The target is an HTH LytTR-type domain-containing protein from Prevotellaceae: MPTHMKYTIFNRRTELLRVPLAKAMFYEAYGNYCYGVFPNKQKVMLPVGLTTVEEMLHKQAAETAPTFLRIGKRYIVNADMIVQVNLTNHKLVLSDFEHEGNFALPMSKEALKTIKRLYEDNTLWK

The starting binder is a 117-residue nanobody: QVQLQESGGGLVQAGGSLRLSCKASGISTEIAWVTWYRQAPGKERELVALIDIFDEPKTVDSVKGRFTISRDNVQNTVYLEMNNLKPEDTAVYYCNATIPNPRFGYWGQGTQVTVSS

This is the structural model for those sequences.
């Protein structure tokens, strides 16, 4: 069935991870690795960095539309989960409205202004 | 009436260059990603390059150093510069422009690139 969730396998000497990358709320850099943070607040450390995860996600979206937005060196964010761009507090807030709680991601006002433009009229393409 | 128009494909000898263009019109919000994919006969569609709202270009390892993606906001066009072309680059190249709200991806019709040896 084409609607079944896709899993990515990370096979290491001492463990195997089977992760549905596209279900994450966001990814955050951690040295040469990253953490995937999921709606149930589960945190999964991946043995690859953000650039590799970004490529994997866009590859999985080859027959559909991309969902994940790379933000600087620190984050990859599921754009479907953005619920607030808070310029005053320097936060991007994510929620799926299905699980309790939300995720408040600190980032620069410049990055937040750029993200905010995604939801405003775009005169450059009119 | 959102329209994506791809152009610039054709037949070229190995080692040659082409520039593909993807011109978008009718989109009223910012485009979150413009992505180039390619598909060779009998193979899965594969990512080639993308550029996002932060104007950060990215390419996959197989074309790194040979292909460059760029954006011209005056002409509302995204380019894929393809240098040192190889027969294995032969494919139909597609651009995709994705907006976030509601999330939707617009596809061009594809442009054929054929690299002869």

The site spans several helices and a short strand. Target L69, I71, A111, T114 and I115 form a largely hydrophobic patch around binder F54, in CDR2. CDR1 and CDR3 reach the region of target R117, L118 and Y119, while the framework meets the helix carrying target E55, H58 and A62. Numbering is sequential along each chain, not by an antibody scheme.

None of these binders has been made or assayed; all structures and outcomes are computed. Each trial mutates the template, meaning the best binder so far.

## Trial 1

Given I31W/I53L/F54W/G105T, the binder is expected to bind far worse. The variant cannot be placed reliably on the target. In the template, I31 touches target W125, I53 meets target T114, R117 and L118, and F54 occupies the hydrophobic patch. Tryptophan may be too large there, but no single mutation can be blamed.

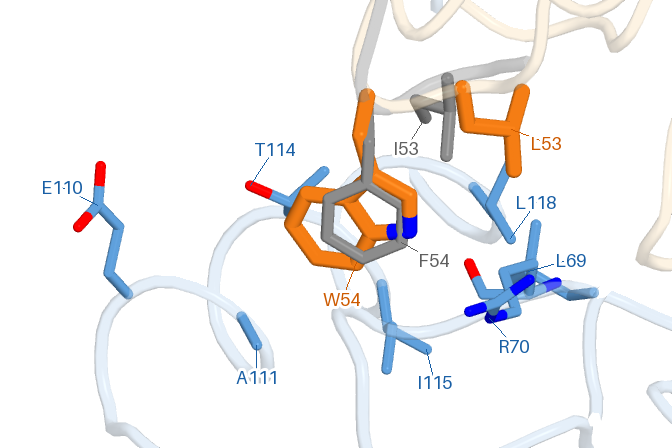
F54W and I53L are overlaid on the template pose near target L69, T114 and L118, with old side chains gray, new ones orange and target residues blue. Throughout, dashed lines are the polar contacts of just the one model drawn; a bond that most other predictions lack is treated as absent in the text.

## Trial 2

Under E30Y, predicted binding is far worse, and no dependable pose emerges. Binder E30 forms a salt bridge with target R117 and rests against target L118 and N122. Tyrosine removes the charge and adds a bulky ring, either of which could be responsible.

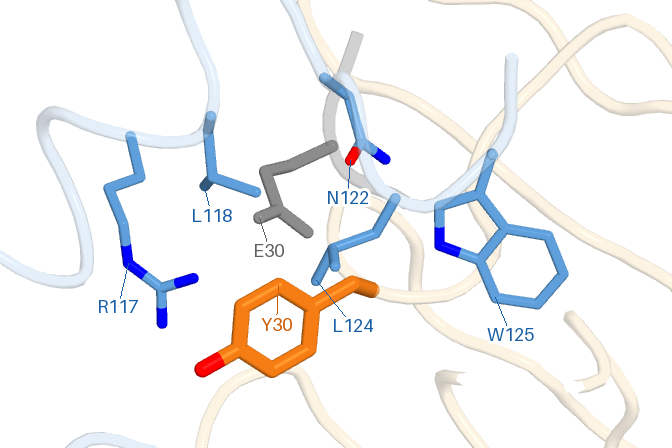
E30Y is overlaid on the template pose beside target R117, L118 and N122.

## Trial 3

F54L greatly weakens predicted affinity, leaving the binder's placement uncertain. The original ring touches target L69, I71, A111, T114 and I115. Since leucine is also hydrophobic, the patch probably needs the reach and flat face of phenylalanine.

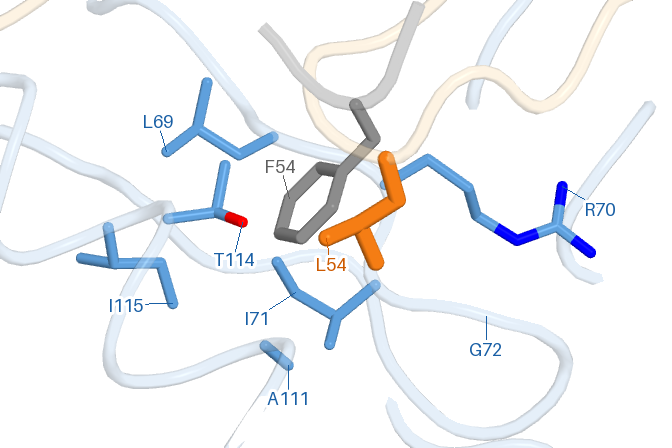
F54L is shown among target L69, I71, A111, T114 and I115.

## Trial 4

Applied to the template, G26L/T35F/F54L/R103K strongly disfavors modelled binding. No convincing complex forms, a result that F54L produces by itself. The others therefore cannot be judged, although R103K alters a side chain that hydrogen-bonds to target T67 and pairs with target D80.

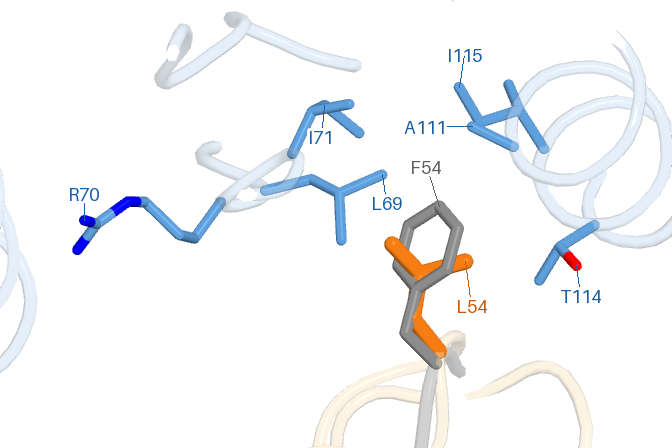
F54L in this variant is shown with target L69, I71 and I115.

## Trial 5

I27W/E30Q/D52E/R103W makes the binder bind far worse in the prediction, with no trustworthy pose. E30Q and R103W remove the charges that pair with target R117 and D80, while D52E keeps a negative charge near target E54. Poorer electrostatics is plausible, as is crowding by the tryptophans.

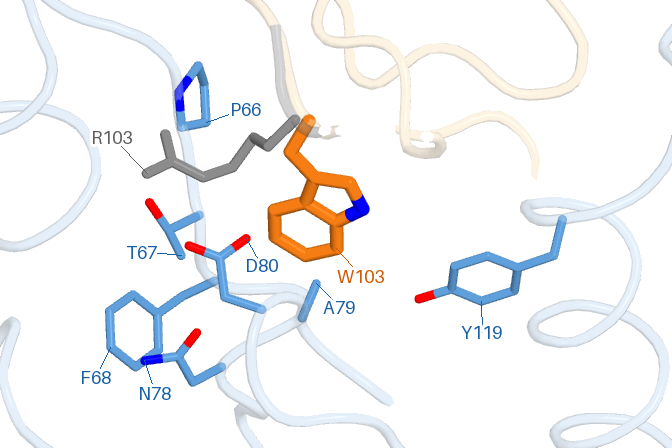
R103W is overlaid on the template pose near target T67, D80 and Y119.

## Trial 6

Given P100L, the binder is predicted to bind better. Proline at this CDR3 position touches target L118 and Y119; leucine keeps both and reaches target A79. Next door, binder N101 gains a hydrogen bond to the backbone of target Y119. The longer side chain appears to cover this nonpolar surface more fully, and removing proline may let the loop adjust. This variant becomes the template.

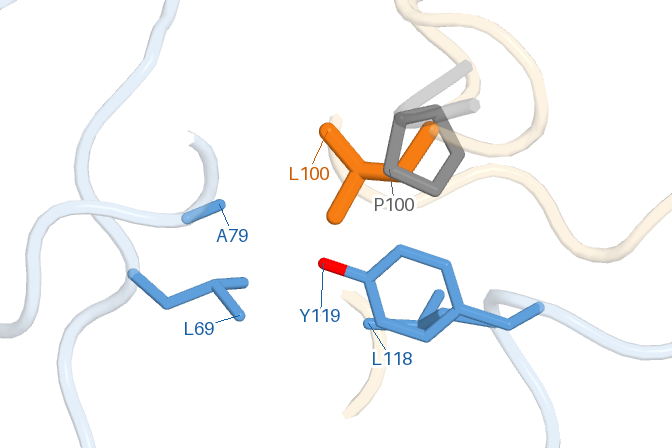
P100L is shown with target A79, L118 and Y119.

## Trial 7

Under T98H, computed binding is far worse. Histidine trades packing against target P66 for a hydrogen bond to its backbone. Meanwhile binder E30, W33 and L47 lose packing with target R117, F68 and K59, respectively. The larger side chain may shift the binder, costing more than the new bond returns.

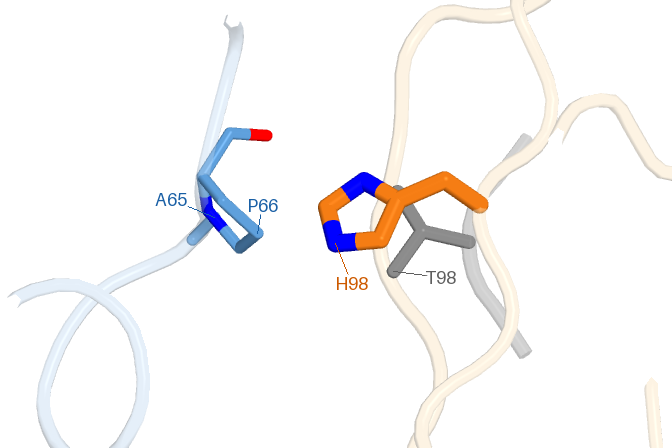
T98H is shown beside target A65 and P66.

## Trial 8

I27L leaves predicted affinity about as it is. The backbone of binder I27 hydrogen-bonds to target T123, whereas leucine makes no persistent contact. That peripheral bond seems to contribute little, and the template keeps I27.

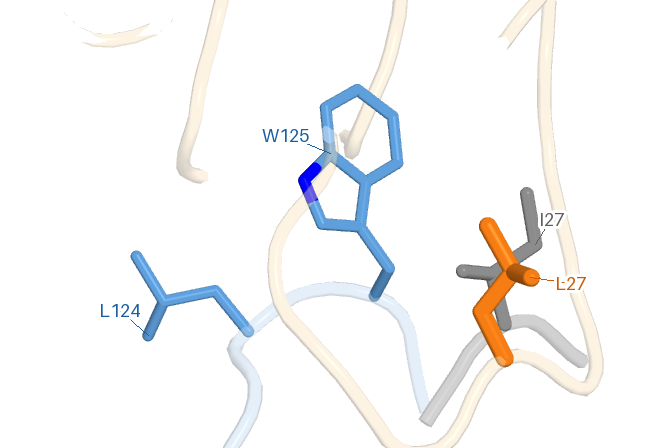
I27L is shown near target L124 and W125.

## Trial 9

Applied to the template, S28W disfavors predicted binding. Binder S28 shares a backbone-to-backbone hydrogen bond with target N122; tryptophan loses it and finds no lasting replacement. A bulky side chain may prevent the loop from presenting its backbone in the same way.

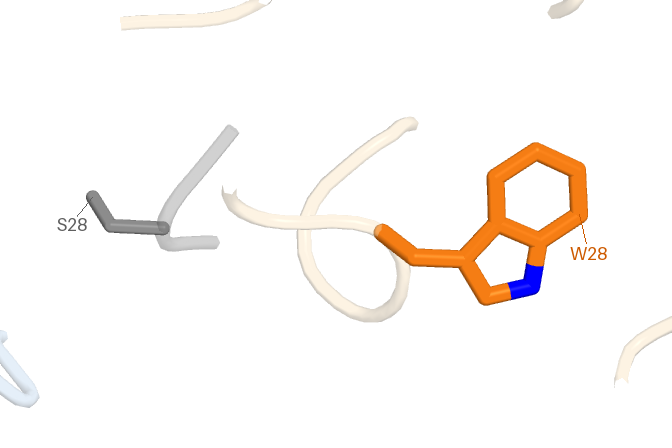
S28W is shown with the old binder overlaid on the new pose and no target residue close enough to draw.

## Trial 10

W33V makes modelled binding far worse, and the pose becomes unreliable. Binder W33 spreads across target H58 and P66 through L69, and hydrogen-bonds to the backbone of target F68. Valine cannot supply that side-chain bond and probably leaves much of the surface uncovered.

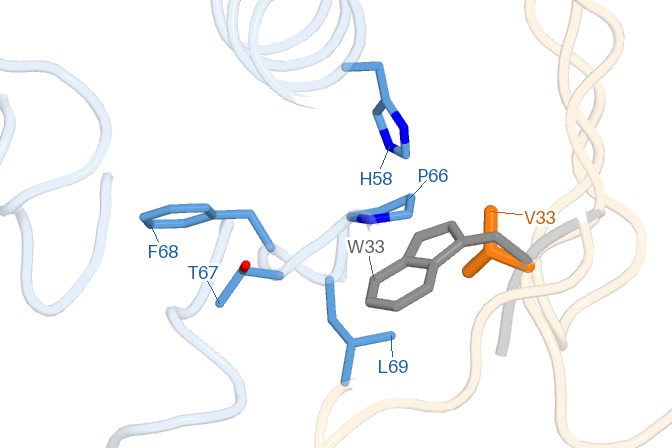
W33V is overlaid on the template pose against target H58, P66, F68 and L69.

## Trial 11

Given T35D/N96L/L100M/N101D, the binder is expected to bind far worse. No reliable complex is available to explain why. Binder L100 and N101 both engage target Y119, while T35 and N96 only graze target P66. Partly burying the new aspartates could be costly, but their effects are not isolated.

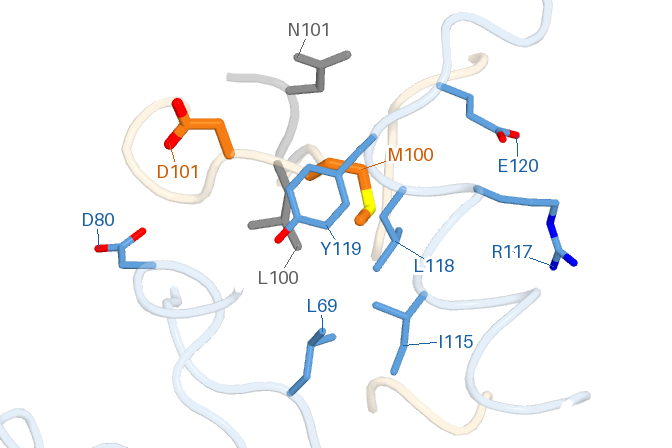
L100M and N101D are overlaid on the template pose near target L118, Y119 and E120.

## Trial 12

Under E30P/W33I/D52N/K58L, predicted binding is better. D52N removes a negative charge near target E54, and the asparagine touches target L69 and hydrogen-bonds to the backbone of target R70. K58L gives up a salt bridge with target E54, but removes a like charge near target R70 and lies against target E54 and E55. Binder P30 still meets target R117, and I33 retains only target L69.

Relief of charge repulsion may outweigh the losses, which include the hydrogen bonds from binder S28 and R103 to target N122 and T67. Isoleucine may be tolerated where valine is not because of its extra carbon or its new neighbors. All four mutations enter the template.

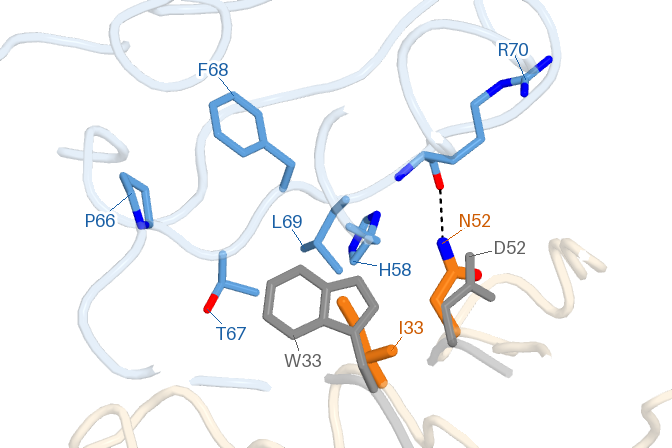
W33I and D52N are shown with target H58, F68, L69 and R70.

## Trial 13

P30L/I33M/L58Y weakens predicted affinity. Binder L30 still meets target R117, but M33 loses target L69 and only brushes nearby residues. Binder Y58 loses target E54, and V60 separates from target E55 and K59. Looser packing on both strand and helix may explain the decline.

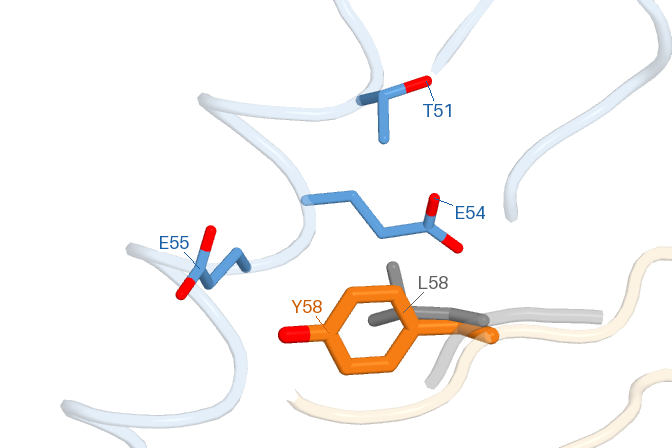
L58Y is shown beside target T51, E54 and E55.

## Trial 14

Applied to the template, F104P is roughly neutral for computed binding. Neither side chain holds a steady contact with the target. Binder T98 gains packing with target T67 while binder R103 loses packing with target D80, suggesting a minor rearrangement of CDR3. The template is unchanged.

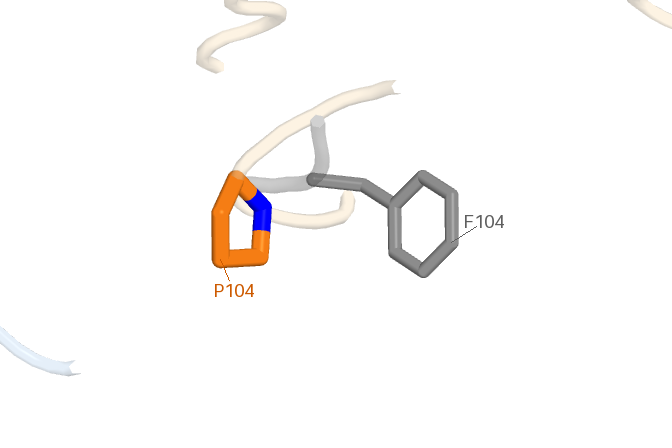
F104P is shown with no target residue near enough to draw.

## Trial 15

T29S/A32L/I53V/L100V makes little difference to predicted binding. Binder L32 meets target L69 instead of L118, and V53 preserves contact with target T114 and L118. Binder V100 keeps target L118 and Y119 but loses T67 and A79, and binder S29 lets go of target D121. Gains and losses may cancel, and the set is not kept.

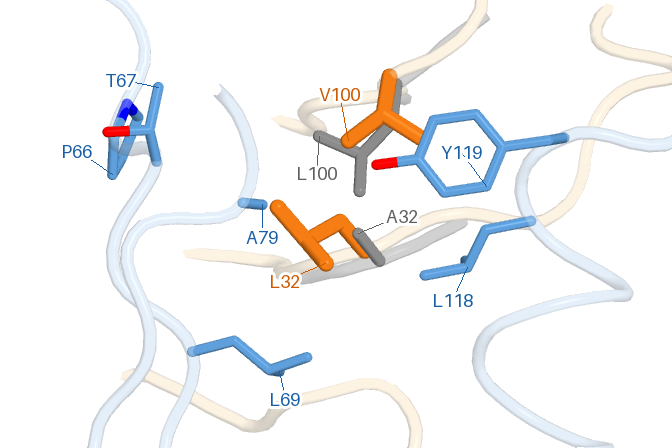
L100V and A32L are shown with target L69, A79, L118 and Y119.

## Trial 16

Given T98V, the binder is expected to bind about the same. Threonine and valine are similar in shape, and both only skim target T67, so the hydroxyl appears dispensable. The template retains threonine.

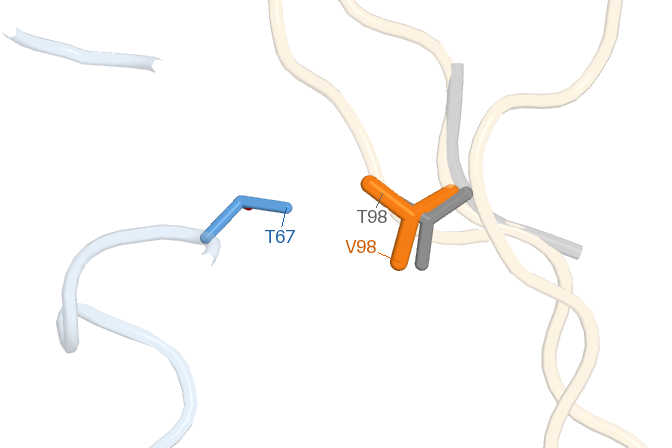
T98V is shown beside target T67.

## Trial 17

Under L58Y alone, modelled binding is worse. Tyrosine reaches target T51 and hydrogen-bonds to target E55, but leaves target E54. Binder L47 also loses target H58 and K59, and binder V60 loses target E55. The ring may lift the framework off the helix; as in trial 7, a new hydrogen bond accompanies lost packing.

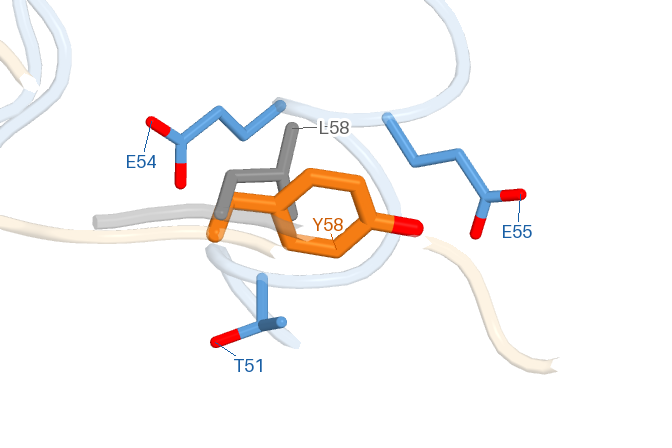
L58Y alone is shown with target T51, E54 and E55.

## Trial 18

S28T/T98A/F104P improves predicted affinity. Binder T28 restores the backbone hydrogen bond with target N122, while A98 and P104 only brush target T67. Binder Y37 gains a hydrogen bond to the backbone of target H58, and binder L47 and L58 gain target E55 and T51, although binder E56 and V60 lose packing with target R70 and K59.

F104P alone is predicted to be neutral, so the benefit presumably comes from the other mutations or from the combination. All three are kept.

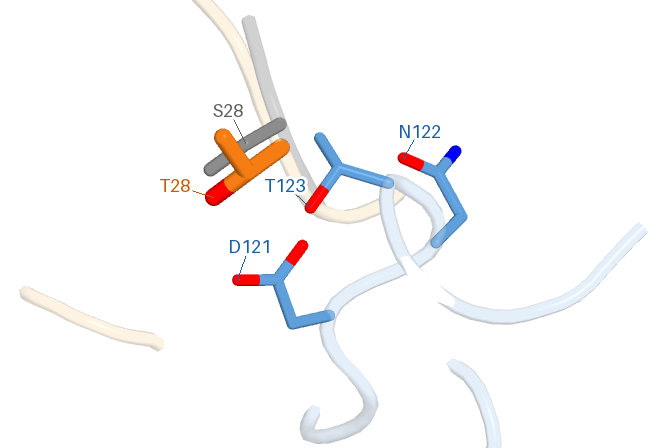
S28T is shown with target D121, N122 and T123.

## What the target favors

The best design carries S28T/E30P/W33I/D52N/K58L/T98A/P100L/F104P, has a confidently modelled interface, and is predicted to bind far better than the starting binder.

Its sequence is: QVQLQESGGGLVQAGGSLRLSCKASGITTPIAIVTWYRQAPGKERELVALINIFDEPLTVDSVKGRFTISRDNVQNTVYLEMNNLKPEDTAVYYCNAAILNPRPGYWGQGTQVTVSS

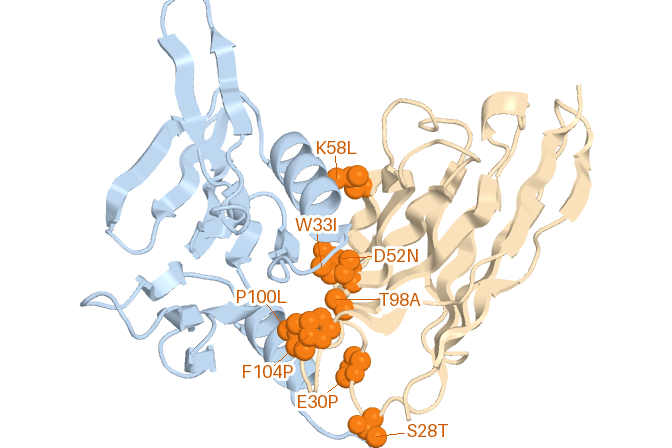
The final complex is shown with the target pale blue, the binder pale orange and side chains that differ from the start as orange spheres.

The predictions favor a hydrophobic center: phenylalanine at binder position 54 against target L69, I71 and I115, an aliphatic residue at 53, and leucine at 100 against target A79, L118 and Y119. Of the retained mutations, only P100L shows a predicted benefit by itself. Proline at 30, isoleucine at 33, neutral asparagine at 52 and leucine at 58 are favored as a group.

Around that center, the favored design hydrogen-bonds to the target backbone through binder T28, Y37, N52, E56 and N101, and keeps binder L47 and V60 against the helix. The predictions argue against leucine at 54, valine alone at 33, and large aromatic side chains at 28, 30, 58 or 98. At the last two positions, compact side chains that preserve the surrounding packing fare better than larger ones that add a hydrogen bond.